The target is conjugal transfer protein TraD from Bradyrhizobium.

Target sequence: MRNWQVERRKRTRHLIELGGLVVKAGLVSLTGDRATIFGALLWVAEKLQSDQSERARALWAAKGKYALEND

Starting binder sequence: SEELEEELKESLPALKDLFSTLLSELKKQEKKYPKNKKSIKKFIKKLFKWFKQVKKIYKSKKYSVDDKIDILQKMGFSFLSKFNEFIEKIKNS

Predicted complex (target, then binder):
Amino acid sequence: MRNWQVERRKRTRHLIELGGLVVKAGLVSLTGDRATIFGALLWVAEKLQSDQSERARALWAAKGKYALEND
Amino acid sequence: SEELEEELKESLPALKDLFSTLLSELKKQEKKYPKNKKSIKKFIKKLFKWFKQVKKIYKSKKYSVDDKIDILQKMGFSFLSKFNEFIEKIKNS
Repeated sequence: MRNWQVERRKRTRHLIELGGLVVKAGLVSLTGDRATIFGALLWVAEKLQSDQSERARALWAAKGKYALEND
Repeated sequence: SEELEEELKESLPALKDLFSTLLSELKKQEKKYPKNKKSIKKFIKKLFKWFKQVKKIYKSKKYSVDDKIDILQKMGFSFLSKFNEFIEKIKNS
């Protein structure tokens, strides 16, 4: 039971960190609209469901890693 | 527990990263939208007050480890929500 509480706390912290990444990527400021942010994320998800998913993951991981290292 | 204490230790860097991210973004918006400069500076003051409170809760001897985590996580979500609303207001004004 206590392990579930710890895992819930870790999950919630990671959600806050994800919100920070959305801001850091410029999506909040560039759109000014959370529905538009959600739509953009849906397009990303469509790409990840396509036959290009492996290539998209690799390119996005490299771009994100570079951006975080030069922040 | 040791696991909860470790999670509490991770909460401060996570909220500090959030603070730094929001501050950097607000300063970019201040330069981009001079007509909103006064409003943005006010929000930056709120951001500094928020982070001061984050540190106060983190160091408090009043709360259990689990209660601290709960309060800090709620503060993180709440301030992110306020930031999003503020940016939407600026872009639509």

All structures here were computed rather than measured, and each reported change in binding comes from how a structure prediction model scored that variant's interface.

## Round 1

E7Q/Q73E/F83L/K91M scored far below the parent, here the starting design. In the parent, binder E7 formed a salt bridge with target R13, Q73 hydrogen-bonded to the backbone of target R9, F83 lay against target V23 and V28, and K91 hydrogen-bonded to the backbone of target S29. The variant could not be placed reliably on the target, so the damage could not be traced to any one mutation.

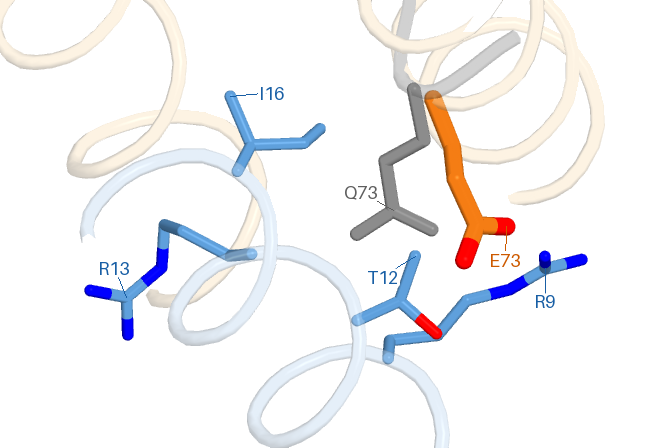
Q73E near target R9, T12, R13 and I16, with the variant overlaid on the parent's pose (old side chain gray, new one orange, target residues blue). These views use one predicted model apiece and draw its polar contacts as dashes; a bond that most other predictions lack is treated as absent in the text.

## Round 2

I87V/K91L was far inferior to the parent by the score. Valine shortened the side chain that had rested on target V28, and leucine replaced the lysine that had reached target S29, T31 and G32. No dependable binding mode emerged, and either change could have been responsible.

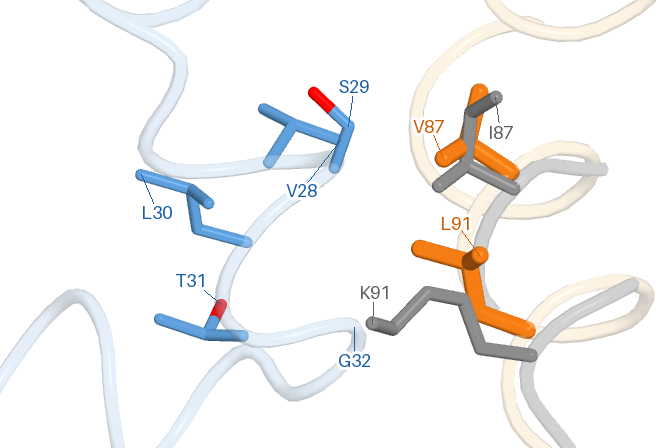
K91L and I87V beside target residues V28 through G32.

## Round 3

With L4W/S11A/I87L, the score fell far below the parent's. Binder L4 had contacted target V6, S11 had grazed target R13, and I87 had sat on target V28. Tryptophan is much bulkier than leucine, and leucine branches differently from isoleucine, so poor fit at either end of the interface was plausible. The predicted complex was too uncertain to tell.

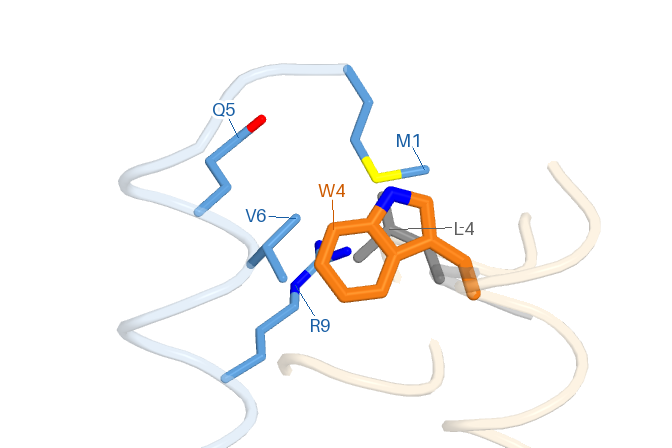
L4W next to target M1, Q5, V6 and R9.

## Round 4

E3K/L4F/D66E/I87N also scored far below the parent. Binder E3 and L4 had both rested on target V6, while D66 had paired with target R9 and I87 with target V28. The variant's placement was unreliable. E3K put a positive charge near a target helix rich in arginine and lysine, which may have hurt, though the other mutations could not be ruled out.

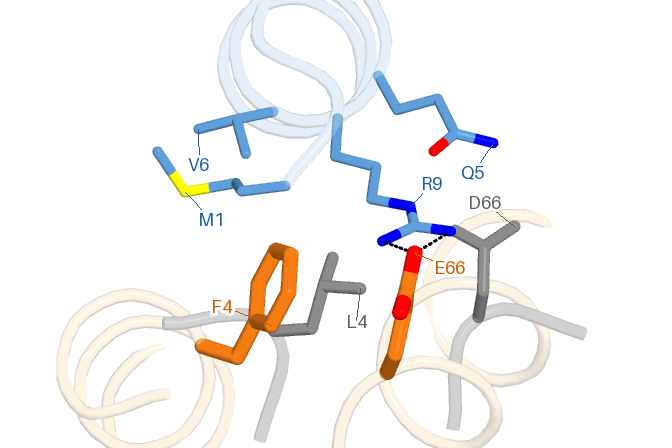
L4F and D66E with target M1, Q5, V6 and R9.

## Round 5

By the score, E7Q/Q73K was far inferior to the parent, and the model found no convincing way to dock it. Binder E7 had lain along target R9 and K10 and paired with R13. Neutralizing it while adding a lysine near target R9 made the binder more positive opposite a positive surface, so unfavorable electrostatics was a reasonable inference.

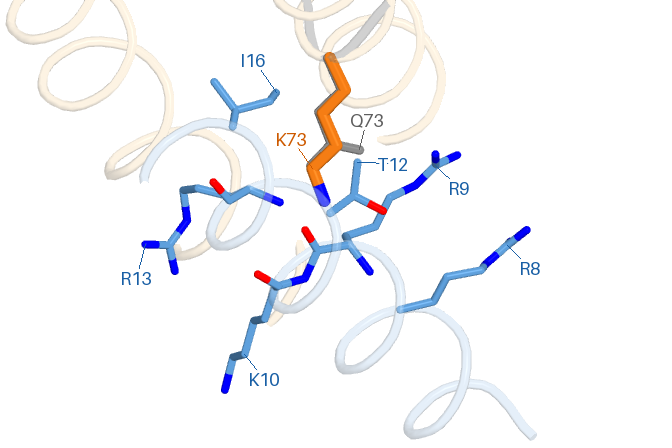
Q73K among target R8, R9, K10, T12, R13 and I16, with the variant overlaid on the parent's pose.

## Round 6

E88A/K91L scored above the parent and became the new parent. Binder E88 had contacted target G32 and D33 and hydrogen-bonded to the backbone of R34, whereas alanine only brushed G32. L91 gave up the lysine's backbone hydrogen bond to target S29 and lightly touched that region. Binder E25 also stopped packing against S29, though its hydrogen bond remained.

These thinner contacts did not explain the gain, although removing an acid beside target D33 may have eased repulsion. Since K91L was also in round 2, either I87V had hurt there or E88A had made the difference here.

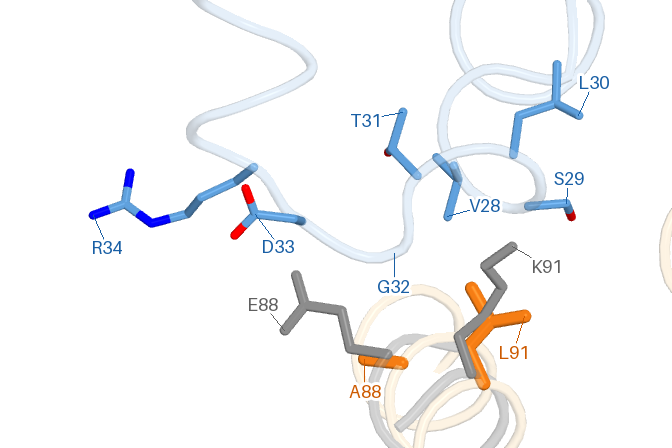
K91L and E88A alongside target residues V28 through R34.

## Round 7

E7D/L15E/L80M/L91Q came in far below the parent, without a trustworthy pose. E7D kept the charge facing target R13 but shortened its reach. Binder L15 had been just within touch of target I16, L80 had covered target G19, and L91 had skimmed target V28 and its neighbors. Putting glutamate at a nonpolar position beside I16 was one possible cause among several.

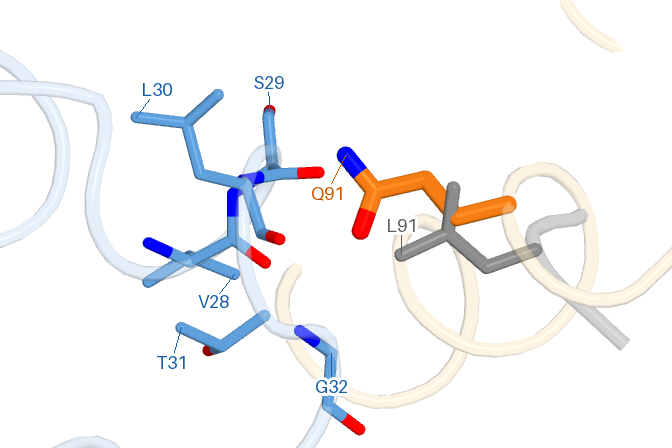
L91Q near target residues V28 through G32, with the variant overlaid on the parent's pose.

## Round 8

E25T/F83V/A88K was inferior to the parent by the score. Binder T25 still touched target V23 but lacked the glutamate's hydrogen bond to target S29. V83 lost the phenylalanine's contacts with target V23 and V28, although binder N84 now met V28. K88, like the alanine, only grazed target G32. The missing hydrogen bond and the reduced cover over the two valines were the likeliest costs.

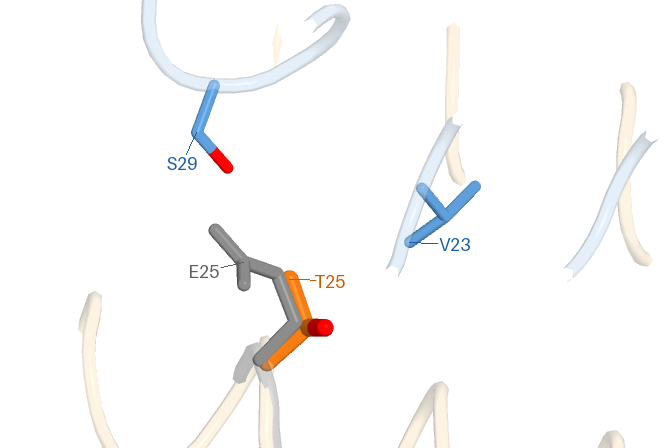
E25T with target V23 and S29.

## Round 9

The score for L22I/L80K/L91I was far below the parent's, and its position on the target was uncertain. Binder L22 had rested on target V23, L80 on target G19, and L91 loosely near target V28. Glycine leaves a bare patch on a helix that a nonpolar side chain can cover closely, so a charged lysine there was suspect, though the two isoleucines may also have fitted poorly.

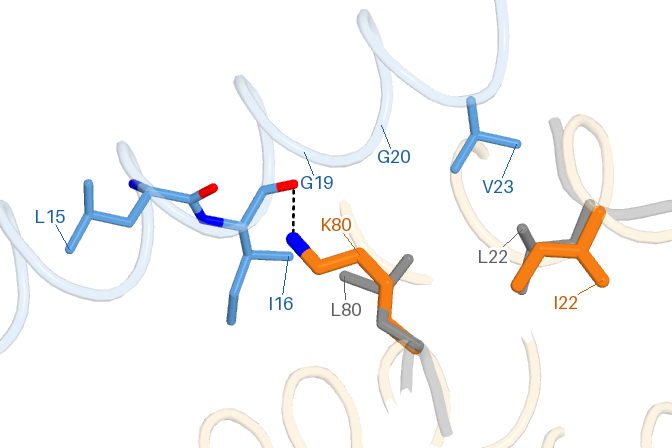
L80K and L22I with target L15, I16, G19, G20 and V23.

## Round 10

Q73I/F77D proved far inferior to the parent by the score. Binder Q73 had contacted target R9, T12 and I16, and isoleucine could not supply its side-chain hydrogen bond. F77 had covered target T12, L15 and I16, a largely nonpolar patch where burying aspartate would be costly. With no reliable complex to inspect, both explanations remained inferences.

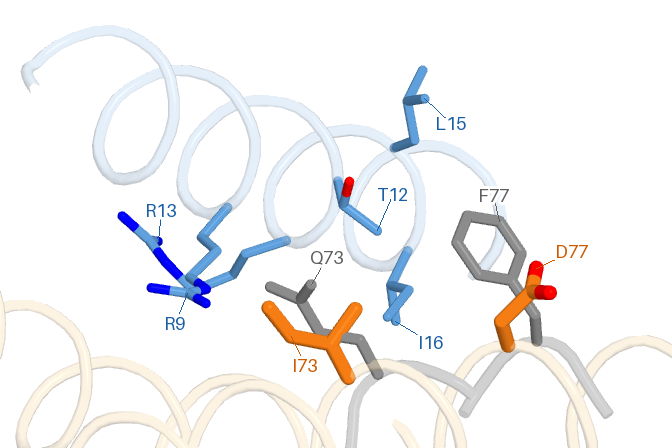
Q73I and F77D facing target R9, T12, R13, L15 and I16.

## Round 11

Q29F/E30K/K32R/F83Y scored above the parent, and all four mutations were carried forward. Binder Y83 kept the phenylalanine's packing on target V23 and V28. F29 traded the glutamine's hydrogen bond to target S29 for a light touch, R32 newly brushed target L30, and K30 made no consistent contact. The contacts offered no clear reason for the gain, but they showed that tyrosine could cover the valines too.

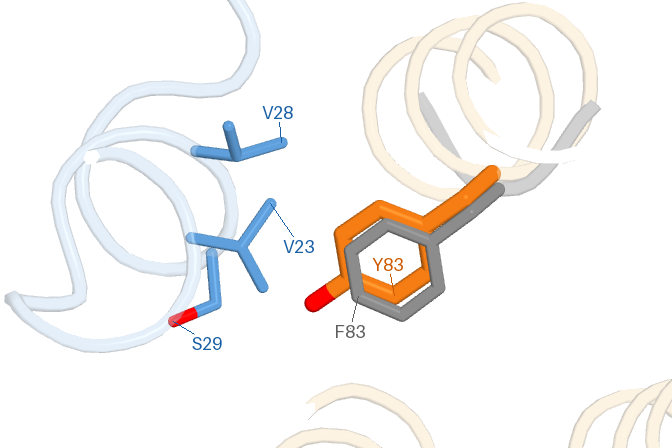
F83Y beside target V23, V28 and S29.

## Round 12

F29Y/I69V/L91Q scored far below the new parent and yielded no credible docked structure. The mutations added a hydroxyl near target S29, trimmed the side chain lying on target R9, and made binder position 91 polar. L91Q had also been in round 7, which cast suspicion on it, but it was never tested alone.

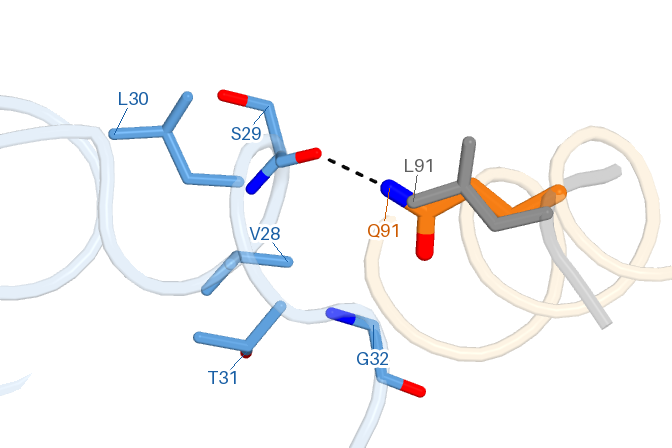
L91Q next to target residues V28 through G32.

## Round 13

By the score, E10D/D66L/F77Y/I87N was inferior to the parent. Binder L66 touched target R9 without the aspartate's salt bridge, and D70 lost its packing on the same arginine. Y77 only grazed target I16, where phenylalanine had covered T12, L15 and I16. These losses apparently outweighed a new salt bridge from binder D10 to target R13 and closer contact of F29 and N87 with target S29. N87 still reached target V28, so that contact did not strictly require isoleucine.

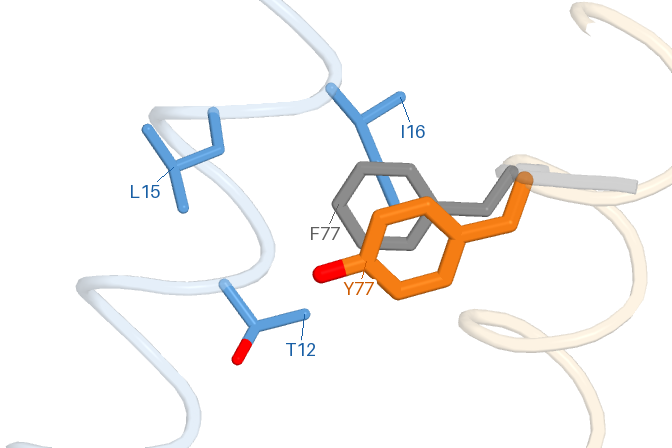
F77Y opposite target T12, L15 and I16.

## Round 14

L4F/N92L landed far below the parent, with no well-defined pose. Binder L4 had contacted target V6, while N92 had only just reached target G32. As in rounds 3 and 4, an aromatic residue at binder position 4 accompanied a large drop. That suggested the site suited leucine better than a ring, although other mutations were present each time.

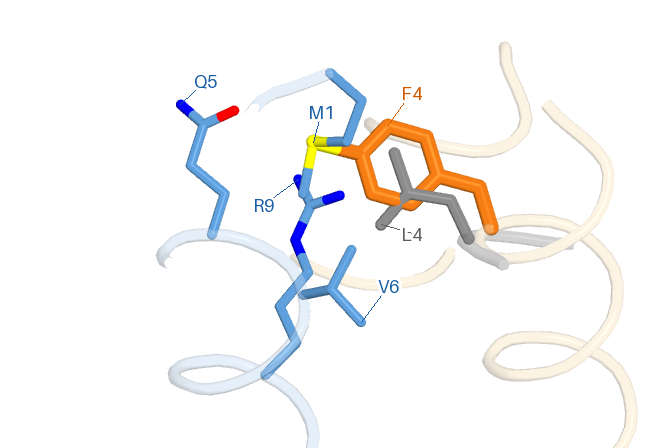
L4F near target M1, Q5, V6 and R9.

## Round 15

Q73Y/F77L/A88Y was superior to the parent by the score and replaced it. Binder Y73 lost the glutamine's backbone hydrogen bond but spread across target R9, T12, R13 and I16, with R13 a new contact. A tyrosine ring can lie against both arginine side chains and nonpolar groups, which suits this mixed surface.

Binder L77 kept target T12 and I16 while letting go of target L15, and Y88 sat more fully on target G32 than alanine had. Binder L15 also settled onto target I16, and F29 onto target S29. Broader packing probably helped, but no single mutation could be credited.

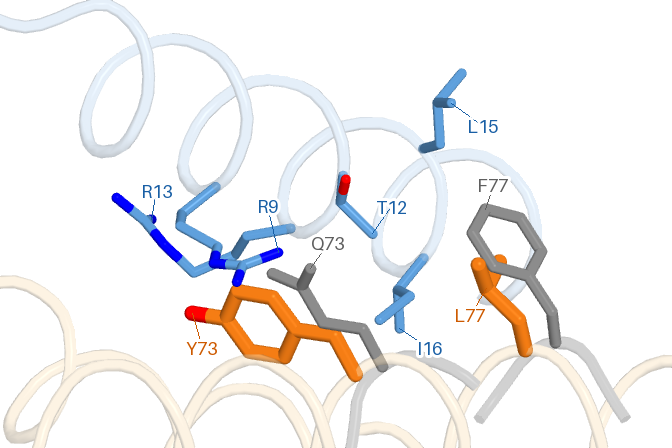
Q73Y and F77L against target R9, T12, R13, L15 and I16.

## Round 16

Y73L/L77A scored far below the parent. Binder L73 no longer reached target I16, and A77 kept I16 but lost target T12. Farther away, binder E3 and L4 came off target V6, and E7 off target K10. A new salt bridge from binder E10 to target R13 and added contacts from D66 and L91 did not make up for it. The center of the interface seemed to need more bulk than this pair supplied.

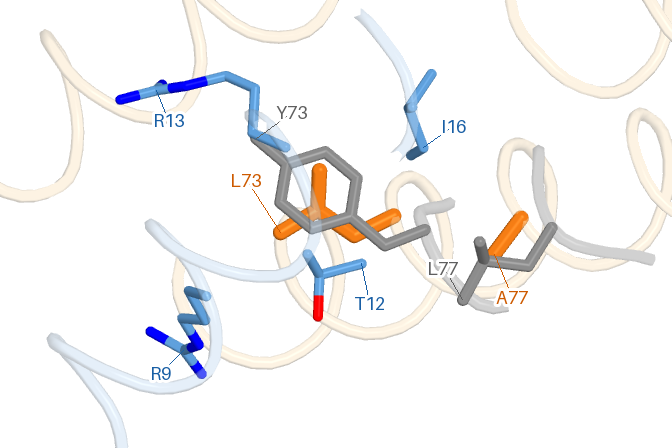
Y73L and L77A with target R9, T12, R13 and I16.

## Round 17

L12F/E25Q/Y33E scored about level with the parent, which was retained. Binder positions 12 and 33 had no stable target contact before or after. Q25 preserved the contacts with target V23 and S29 and added a hydrogen bond to the backbone of target K24, while binder R32 gained one to S29. The extra bonds brought no evident benefit, but the result suggested that position 25 did not need a charge.

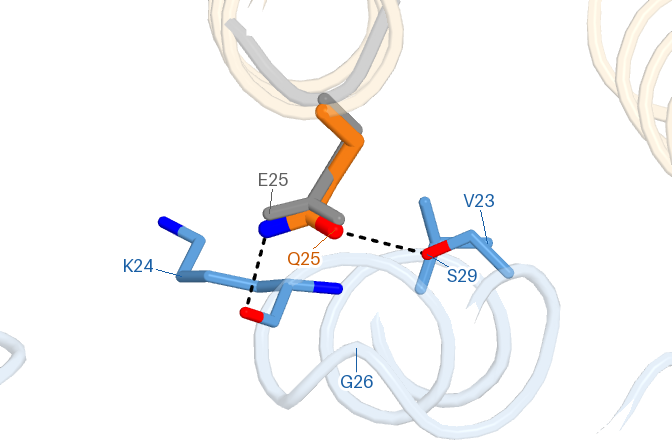
E25Q near target V23, K24, G26 and S29.

## The best design and what the target favors

The round 15 design was the best overall, scoring far above the start with a confidently predicted interface. It carried Q29F/E30K/K32R/Q73Y/F77L/F83Y/E88Y/K91L.

Final binder sequence: SEELEEELKESLPALKDLFSTLLSELKKFKKRYPKNKKSIKKFIKKLFKWFKQVKKIYKSKKYSVDDKIDILYKMGLSFLSKYNEFIYKILNS

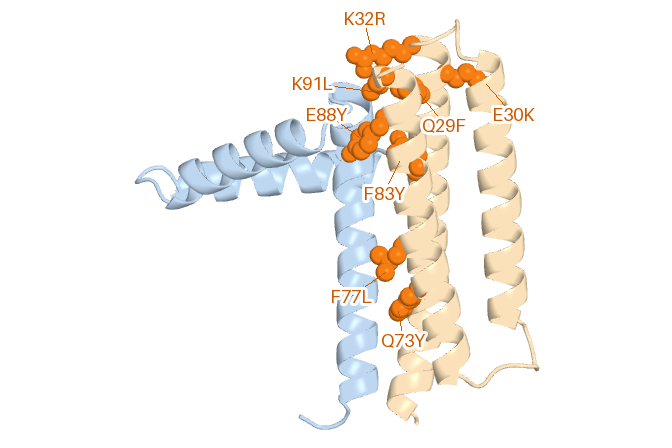
The whole final complex, with the target pale blue, the binder pale orange and side chains that differ from the start as orange spheres.

The predictions favor a binder that uses its first and third helices to match two kinds of surface. Opposite the target's basic stretch, they favor acids: binder E7 for target R13, and D66 and D70 for target R9, with I69 alongside. In the middle, they favor substantial packing, with binder Y73 and L77 over target T12 and I16, L80 on target G19, and L22 on target V23. Farther along, they favor an aromatic at binder 83 over target V23 and V28, I87 beside it, and glutamate or glutamine at 25 to hydrogen-bond with target S29. Binder F29, Y88 and L91 suited the edge around target S29 and G32.

The predictions argue against charges at binder 73, 77 or 80, shrinking 73 and 77 together, a small residue at 83, an aromatic at 4, glutamine at 91, and altering E7. Because mutations always came in groups, these are patterns rather than isolated effects. Extra hydrogen bonds or salt bridges did not reliably raise the score, so preserving nonpolar coverage and charge complementarity looks the better route to stronger predicted binding.